A helical minibinder against thiamine-phosphate synthase

A proline near the start of a helix presents its nonpolar ring at the middle of this site on thiamine-phosphate synthase, the target. Around it lie small and aliphatic side chains, exposed loop backbone and the charged face of a neighbouring helix. No binder described here has been made or assayed; structures and outcomes alike are computed.

Target sequence: MKLRGLYAITDSQLLAGRFLSHVEAALEGGVCLLQYRDKTDDAARRLREAEGLMKLCERYGTQLLINDDAELAARLGVGVHLGQTDGPLTPARALLGRQAIIGSTCHASLELAAQAASEGASYVAFGRFFNSVTKPGAPAANVGLLEQARAQVKLPIAVIGGITLDNAAPLVAHGADLLAVIHGLFGADSAQEVTRRARAFNALFAS

Starting binder, 72 residues: SIEERYFSNIQVIRLLREYLALYKRKYRESGGDPEILRFVRQFERYLKIALEIYRILRREYRAWRRRGRKPS

Computed backbone of the complex, before any changes:
């Protein structure tokens, strides 16, 4: 499968009380990759939720990834997204096998992207592109980074950090293959609006 | 094939043991850095999973060999 389109990322707090309904709404709108992202240590709930998402994703033909946790990914037979503190990629690739999707957080660094590619990543992720109000310093990633990455990186490129329908088009135009979205998708007031947003994100990839 | 998966899993176990040994050495040399210990524990858990898979694949591989032997 080609890794191109909307990359939906869950957030347990944002989706409290509406987890499966709003994820299904996103899937109805079209999702290339869905990442289960839960930062708690509640292993039983995480397993139950991930199992539920796996079944839902199978129904819609979407690939499920687990954030940070290659062990859970291996147990479920799904892919994983790993950050720079989640261990080296090579042992995770070995554990998950040749076909599993493994993504890597590369921040704004082409060097990290090259290393991830050499270690068997399926895609690299650059960010943060937009986040202005609460963090010291400007977002590290910009369109110039994408132009450089497009010339050097052969893997699909995911972009993340503050992405909304209002700011995503230039990222696609300059080489993004995947728009990784949390609040810009799931912060919607209703399931219907989630579906509408998912369709709108995917429309940006139509040429 | 079951044969490919079985021997590939053996290679996975070998690799994970190498990473575990490396990180245990790094842990000792660091004087007990808790971040390195976290990776040691991570690789121990990966190895446990790979060994669980090995036991399943070995059983399947042995069964496959018994059924796959060609009559002369």
């Amino acid at each position: 499968m080609k890794l191109r389109g909307l990359y939906a990322i869950t957030d347990s707090q944002l989706l409290a009380g509406r987890f499966l309904s709003h994820v299904e709404a996103a899937l109805e709108g079209g999702v290339c990759l869905l990442q289960y992202r839960d930062k708690t240590d509640d292993a039983a709930r995480r397993l139950r939720e991930a199992e539920g998402l796996m079944k839902l994703c199978e129904r819609y033909g979407t690939q499920l990834l687990i954030n940070d946790d290659a062990e859970l990914a291996a147990r479920l037979g799904v892919g994983v997204h790993l950050g720079q503190t989640d261990g080296p990629l090579t042992p995770a690739r070995a554990l998950l096998g040749r076909q599993a999707i493994i993504g890597s957080t590369c921040h704004a660094s082409l060097e990290l992207a090259a290393q991830a590619a050499s270690e068997g990543a399926s895609y690299v992720a650059f960010g943060r592109f937009f986040n202005s109000v609460t963090k010291p310093g400007a977002p590290a990633a910009n369109v110039g980074l994408l132009e450089q990455a497009r010339a050097q990186v052969k893997l699909p490129i995911a972009v993340i950090g503050g992405i909304t329908l209002d700011n995503a088009a230039p990222l696609v135009a300059h080489g993004a293959d995947l728009l990784a979205v949390i609040h810009g998708l799931f912060g919607a007031d209703s399931a219907q609006e989630v579906t509408r947003r998912a369709r709108a994100f995917n429309a940006l990839f139509a040429s | 094939s079951i044969e490919e998966r079985y021997f590939s899993n053996i290679q996975v176990i070998r690799l994970l043991r190498e990473y575990l040994a490396l990180y245990k050495r790094k842990y000792r040399e660091s004087g007990g850095d808790p971040e390195i210990l976290r990776f040691v524990r991570q690789f121990e858990r990966y190895l446990k999973i790979a060994l669980e898979i090995y036991r399943i694949l070995r059983r399947e591989y042995r069964a496959w060999r018994r059924r796959g032997r060609k009559p002369s």

That proline is Pro91. From the binder's first helix, Leu16 and Tyr19 rest on it, while Val12 and Leu15 cover target Ala94. The second helix runs from the target's loop at Thr85 to Pro88, past Pro91, to Glu71 and Leu95. Each variant is built on and compared with the template, the best design so far, which at first is the starting binder.

Variant 1. Tyr19Phe removes the hydroxyl from a first-helix ring that lies against target Pro91. Within the binder, this change greatly decreases predicted affinity for the target. No reliable bound arrangement emerges. Since phenylalanine keeps the ring, the hydroxyl seems to matter, although the contacts do not show why.

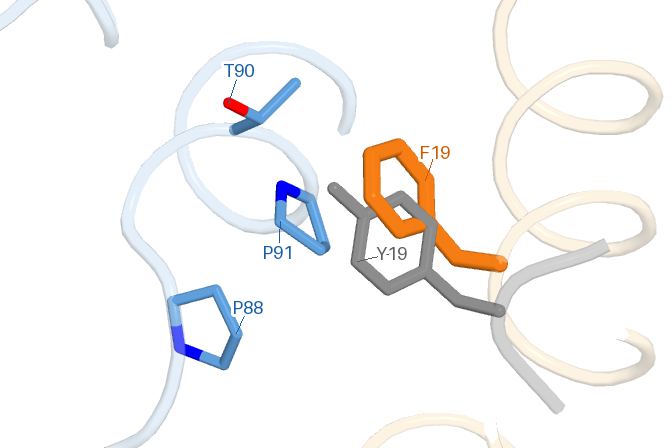
Tyr19Phe beside target Pro88, Thr90 and Pro91, with the old side chain in gray, the new one in orange and the target's residues in blue. Dashes in these pictures mark polar contacts in a single prediction; the description keeps to bonds found in a majority of the models.

Variant 2. Glu35, in the second helix, has no lasting contact with the target. The binder is modified through Glu35Arg, and its computed affinity falls steeply. Its position on the target becomes uncertain. No lost contact accounts for this; reversing the charge may disturb a binder already rich in arginine and lysine.

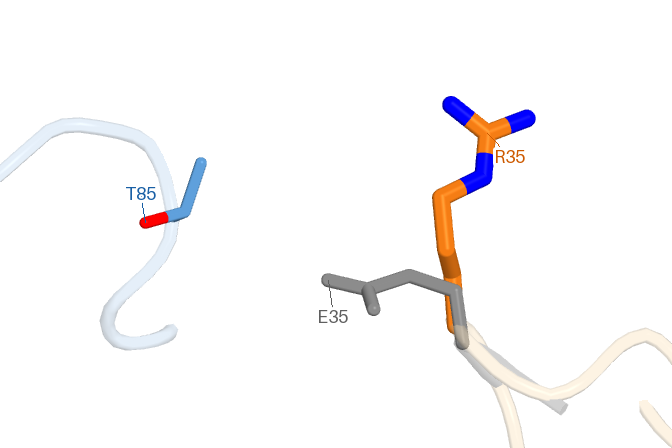
Glu35Arg near target Thr85, with the variant laid onto the template's pose.

Variant 3. Tyr46Phe alters a second-helix residue lodged among target Ala70, Glu71, Pro91 and Leu95. The change is expected to weaken the complex severely, and the variant cannot be placed with confidence. A ring alone appears insufficient here, perhaps because the hydroxyl suits the polar rim of this hollow.

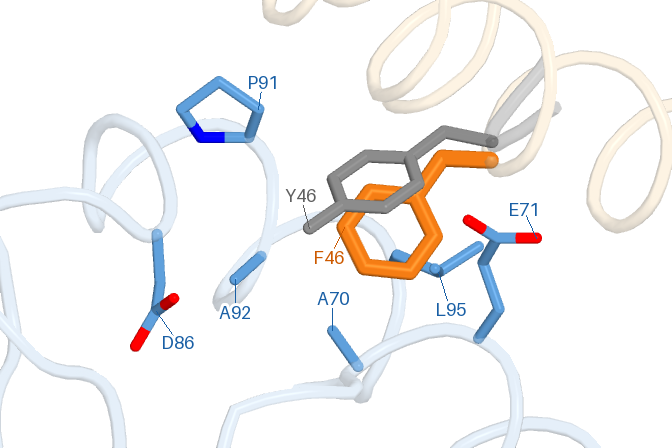
Tyr46Phe superimposed on the template's pose, among target Ala70, Glu71, Asp86, Pro91, Ala92 and Leu95.

Variant 4. Ala50Phe enlarges a second-helix residue that only grazes target Leu95. Predicted binding with this change worsens sharply, leaving no dependable picture of the complex. A space that accepts a methyl group probably cannot take a phenyl ring without pushing the helices apart.

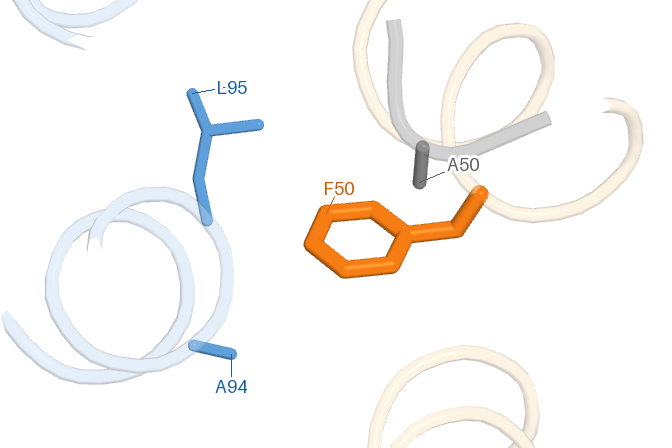
Ala50Phe beside target Ala94 and Leu95.

Variant 5. A change is made to the first helix: Tyr23Val, where the tyrosine just brushes target Pro88. The predicted outcome is a large decline in binding, with no well-defined placement. So faint a contact hardly explains the loss. The tyrosine may support the binder's own fold, which the shorter, branched valine would do less well.

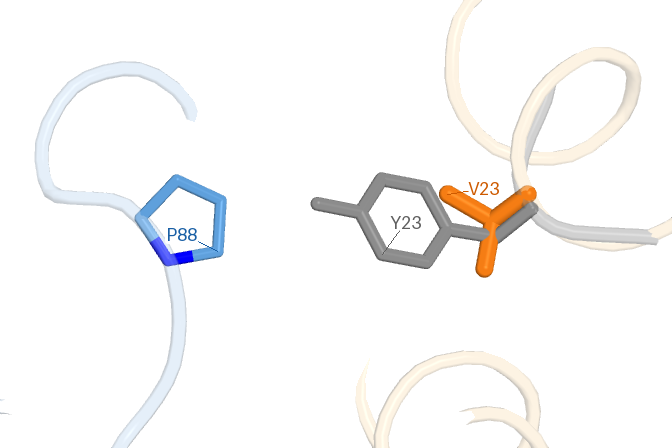
Tyr23Val near target Pro88, overlaid on the template's pose.

Variant 6. Gln11Glu and Leu15Ile come together in the first helix, where Gln11 makes no persistent target contact and Leu15 rests on target Ala94. The pair increases the binder's predicted affinity, and this variant becomes the template. Ile15 still meets Ala94, Glu11 has no steady partner in this model, and binder Tyr23 now settles against target Pro88. A small adjustment of the helix may be responsible, but neither change can be credited alone.

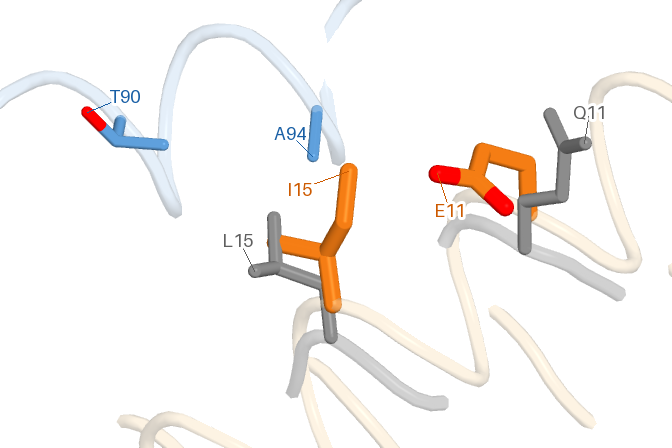
Leu15Ile and Gln11Glu with target Thr90 and Ala94.

Variant 7. Leu20, in the first helix, does not steadily touch the target. The binder is modified through Leu20Ile, and its modelled affinity rises, so the change is carried forward. Ile20 likewise stays out of the interface. The contacts offer no explanation, though better packing within the binder is possible.

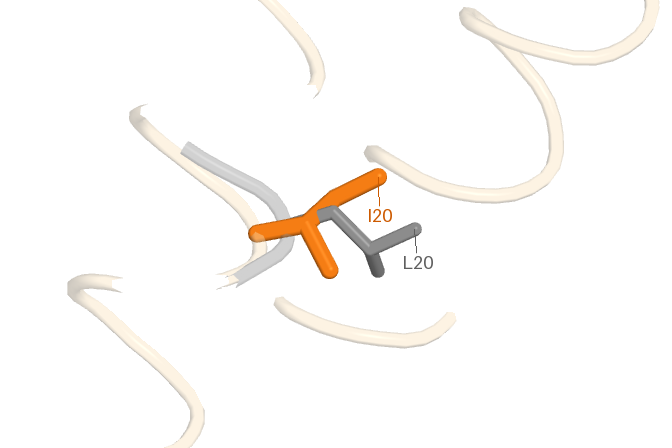
Leu20Ile, with no target residue near enough to be drawn.

Variant 8. Leu16Trp enlarges a first-helix side chain on target Pro91, and Arg38Glu replaces a second-helix residue hydrogen-bonded to the backbone of target Thr85. Together they are expected to weaken the complex greatly, and no trustworthy binding mode results. Tryptophan may crowd the proline, and glutamate cannot donate a hydrogen bond as arginine does. Either or both could be the cause.

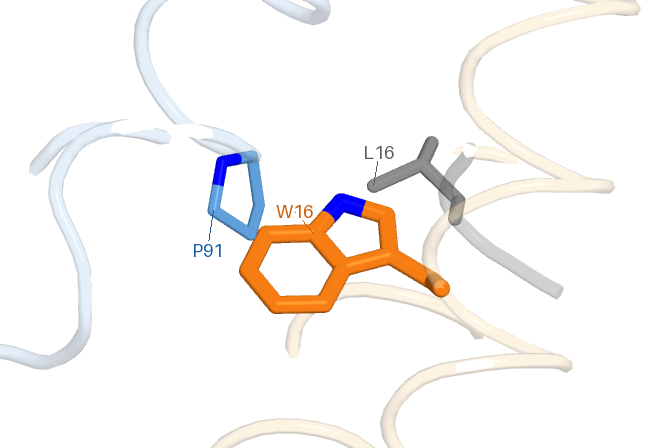
Leu16Trp beside target Pro91.

Variant 9. Val12Gly removes a first-helix side chain that sits on target Ala94. Predicted binding improves greatly, and this variant becomes the template. Gly12 scarcely meets Ala94, but binder Leu16 now reaches it. Binder Glu4 also gains a hydrogen bond to target Gln99, and binder Ser8 to the backbone of target Arg98. Valine probably acts as a spacer, and its removal lets the beginning of the helix approach the target loop. That seems to outweigh glycine's usual cost to helix stability.

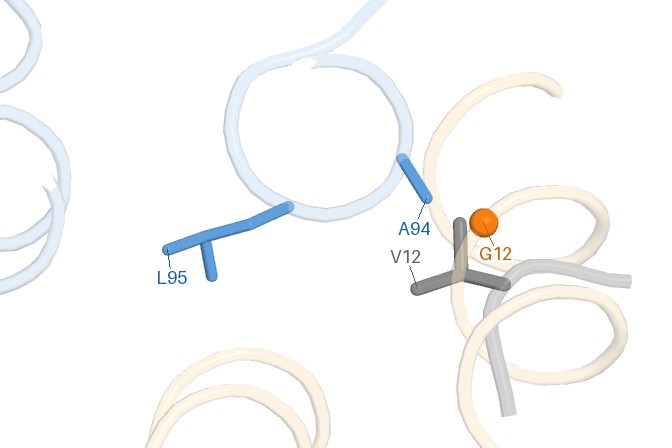
Val12Gly opposite target Ala94 and Leu95.

Variant 10. A change is made to the second helix: Ile49Asp, where the template's isoleucine lies against target Glu71, Arg75 and Leu95. The computed outcome is essentially no change in binding, and the template stands. Asp49 sits near the like charge of Glu71, and the template's salt bridge from binder Glu52 to Arg75 is lost. Both look unfavorable, so the contacts do not explain the tolerance; solvent at the edge of the interface may soften the cost.

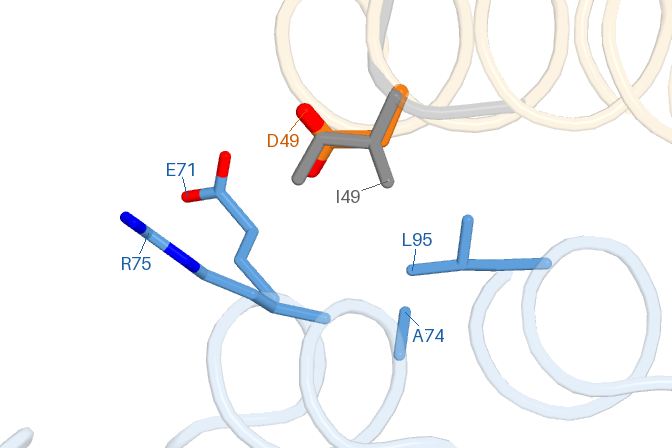
Ile49Asp among target Glu71, Ala74, Arg75 and Leu95.

Variant 11. Gly12Trp puts the largest side chain where glycine only skims target Ala94. Within the binder, this change strongly decreases predicted affinity. Trp12 presses on Ala94, but binder Glu4 and Ser8 lose their hydrogen bonds to target Gln99 and Arg98, and binder Glu52 loses its bridge to target Arg75. The indole apparently props the helix away, gaining local contact at the expense of more distant ones.

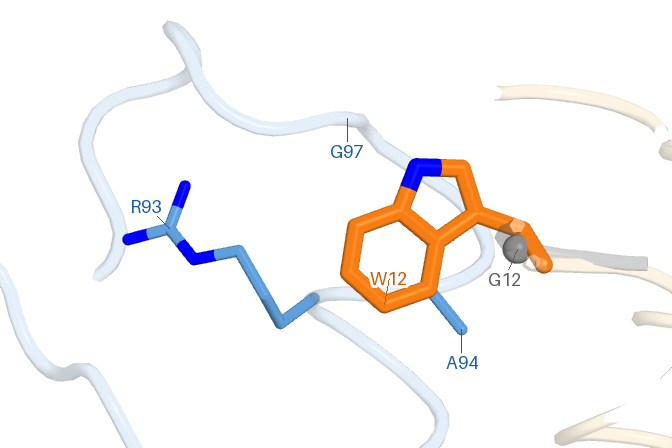
Gly12Trp with target Arg93, Ala94 and Gly97.

Variant 12. Phe39, in the second helix, covers target Gly87 and Pro88. The binder is modified through Phe39Asn, and its predicted affinity holds about steady; the template keeps phenylalanine. Asn39 touches the same residues only lightly, and hydrogen bonds from binder Glu4 to target Gln99 and from binder Arg38 to the target Thr85 backbone disappear. This suggests that the ring and these peripheral bonds contribute modestly.

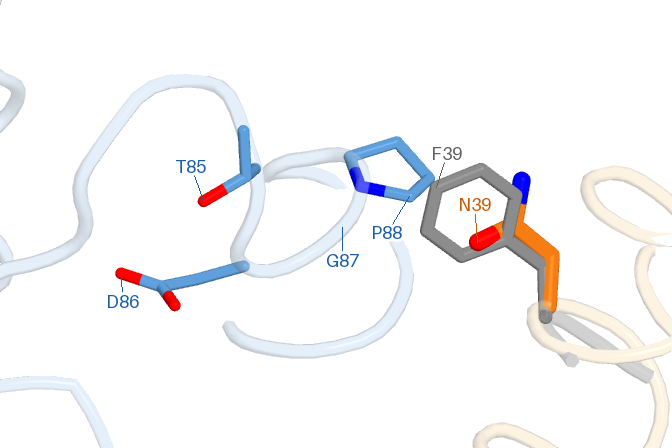
Phe39Asn beside target Thr85, Asp86, Gly87 and Pro88.

Variant 13. Ser1Asp changes the binder's first residue, which has no regular target partner, while Phe43Tyr adds a hydroxyl to a second-helix ring resting on target Pro88 and Pro91. The pair is expected to leave the complex about as strong as before, and is not carried forward. Tyr43 keeps Pro91 but not Pro88, and binder Gln42 loses its hydrogen bond to the backbone of target Asp86. An aromatic face on Pro91 may be enough to preserve the fit.

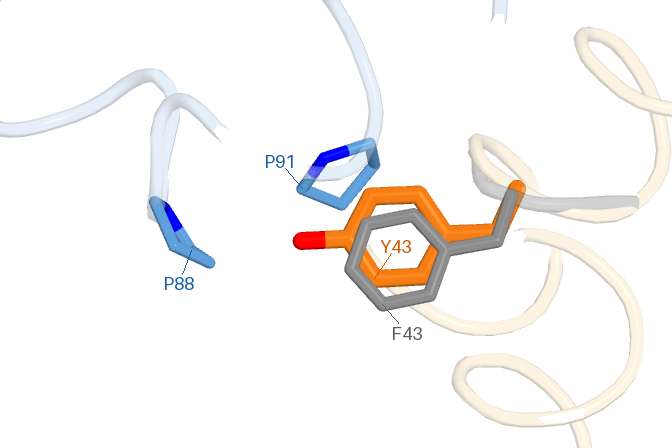
Phe43Tyr with target Pro88 and Pro91.

Variant 14. Gly12Leu and Phe43Trp add bulk to both helices, where glycine hardly reaches target Ala94 and phenylalanine spans target Pro88 and Pro91. Modelled binding with the pair worsens greatly. The binder shifts: Leu12 meets Ala94 and Leu95, Trp43 stays on the prolines, Ile15 gains Thr90 and Pro91, and Tyr19 gains Pro88. Meanwhile binder Leu16 leaves Pro91, and Glu4 and Ser8 lose their hydrogen bonds to the target loop. Those broken bonds recall Gly12Trp and suggest crowding at position 12, though Trp43 may share the blame.

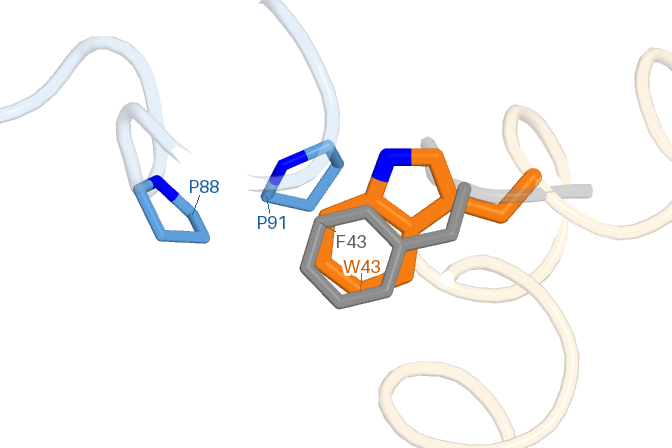
Phe43Trp with target Pro88 and Pro91.

Variant 15. A single change is made to the binder: Gly12Phe, again at the glancing contact with target Ala94. The predicted outcome is a steep decline in binding. Phe12 lies on target Ala94 and Gly97, and binder Tyr19 gains target Pro88, yet the hydrogen bonds of binder Glu4 and Ser8 are again lost. They are absent with valine, leucine and tryptophan too, which points to size as the common obstacle.

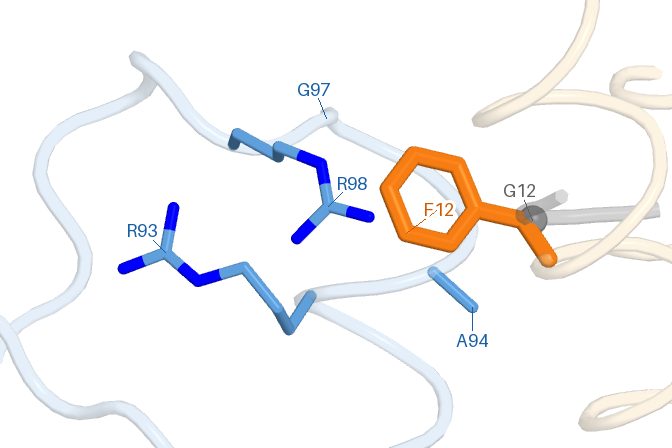
Gly12Phe with target Arg93, Ala94, Gly97 and Arg98.

Variant 16. Arg45Gln and Glu52Ile remove charges from the second helix. Arg45 lies along target Glu71 and forms a salt bridge with it, while Glu52 pairs with target Arg75. These changes greatly decrease the binder's predicted affinity, and no convincing complex is obtained. Charge pairing with this target helix probably helps to orient the binder. Variant 10 loses the Glu52 bridge at little cost, which hints that Arg45 matters more, but neither change is examined alone.

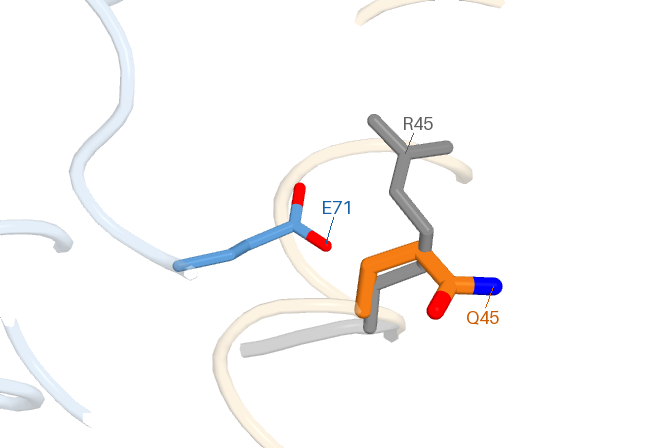
Arg45Gln beside target Glu71, with the variant laid onto the template's pose.

Variant 17. Leu16 in the first helix contacts target Pro91 and Ala94, and Phe43 in the second contacts target Pro88 and Pro91. The binder is modified through Leu16Ala and Phe43Val, and its computed affinity falls sharply. Its bound position is unresolved. Shortening both side chains probably strips away much of the nonpolar cover around Pro91, although their shares cannot be separated.

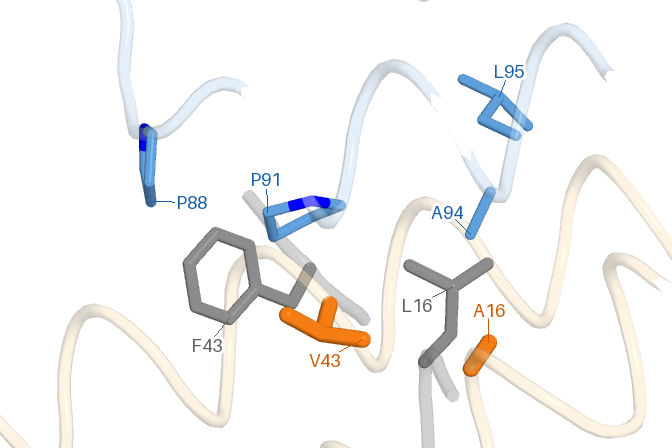
Phe43Val and Leu16Ala with target Pro88, Pro91, Ala94 and Leu95.

The best design overall is variant 9, which carries Gln11Glu, Val12Gly, Leu15Ile and Leu20Ile. It is predicted to bind far better than the starting binder, and its interface is modelled with confidence.

Final sequence: SIEERYFSNIEGIRILREYIALYKRKYRESGGDPEILRFVRQFERYLKIALEIYRILRREYRAWRRRGRKPS

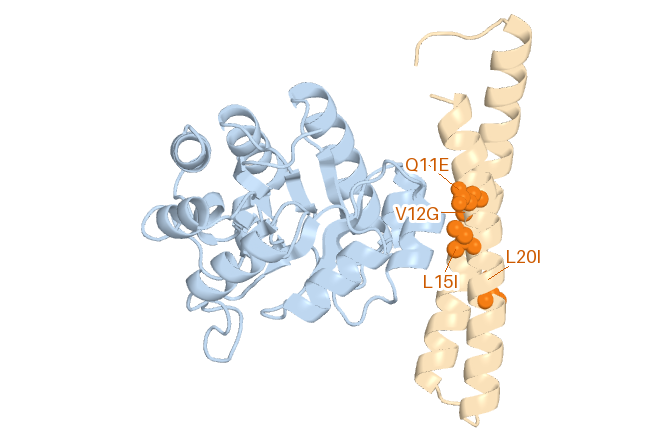
The whole final complex, with the target in pale blue, the binder in pale orange and the side chains that differ from the start as orange spheres.

The predictions favor a binder that surrounds target Pro91 with nonpolar and aromatic side chains: Leu16, Tyr19, Phe43 and Tyr46. Positions 19 and 46 call for tyrosine over phenylalanine, whereas 43 appears to accept either. Opposite target Ala94 they favor glycine at 12, with Ile15 alongside. In this arrangement binder Glu4 and Ser8 hydrogen-bond to target Gln99 and the Arg98 backbone, and in the final model binder Glu11 forms a salt bridge with Arg98.

On the second helix, the predictions favor keeping Arg45 and Glu52 opposite target Glu71 and Arg75. Binder positions 39 and 49 tolerate the polar replacements tried, and the hydrogen bonds from Arg38 and Gln42 to target backbone each seem dispensable. Binder Ile20, Tyr23 and Glu35 are preferred to their alternatives despite having little direct contact in the final model. The changes to avoid, by prediction, are bulk at 12 or 50, loss of the hydroxyl at 19 or 46, shrinking 16 and 43 together, neutralizing 45 and 52 together, and combining tryptophan at 16 with glutamate at 38.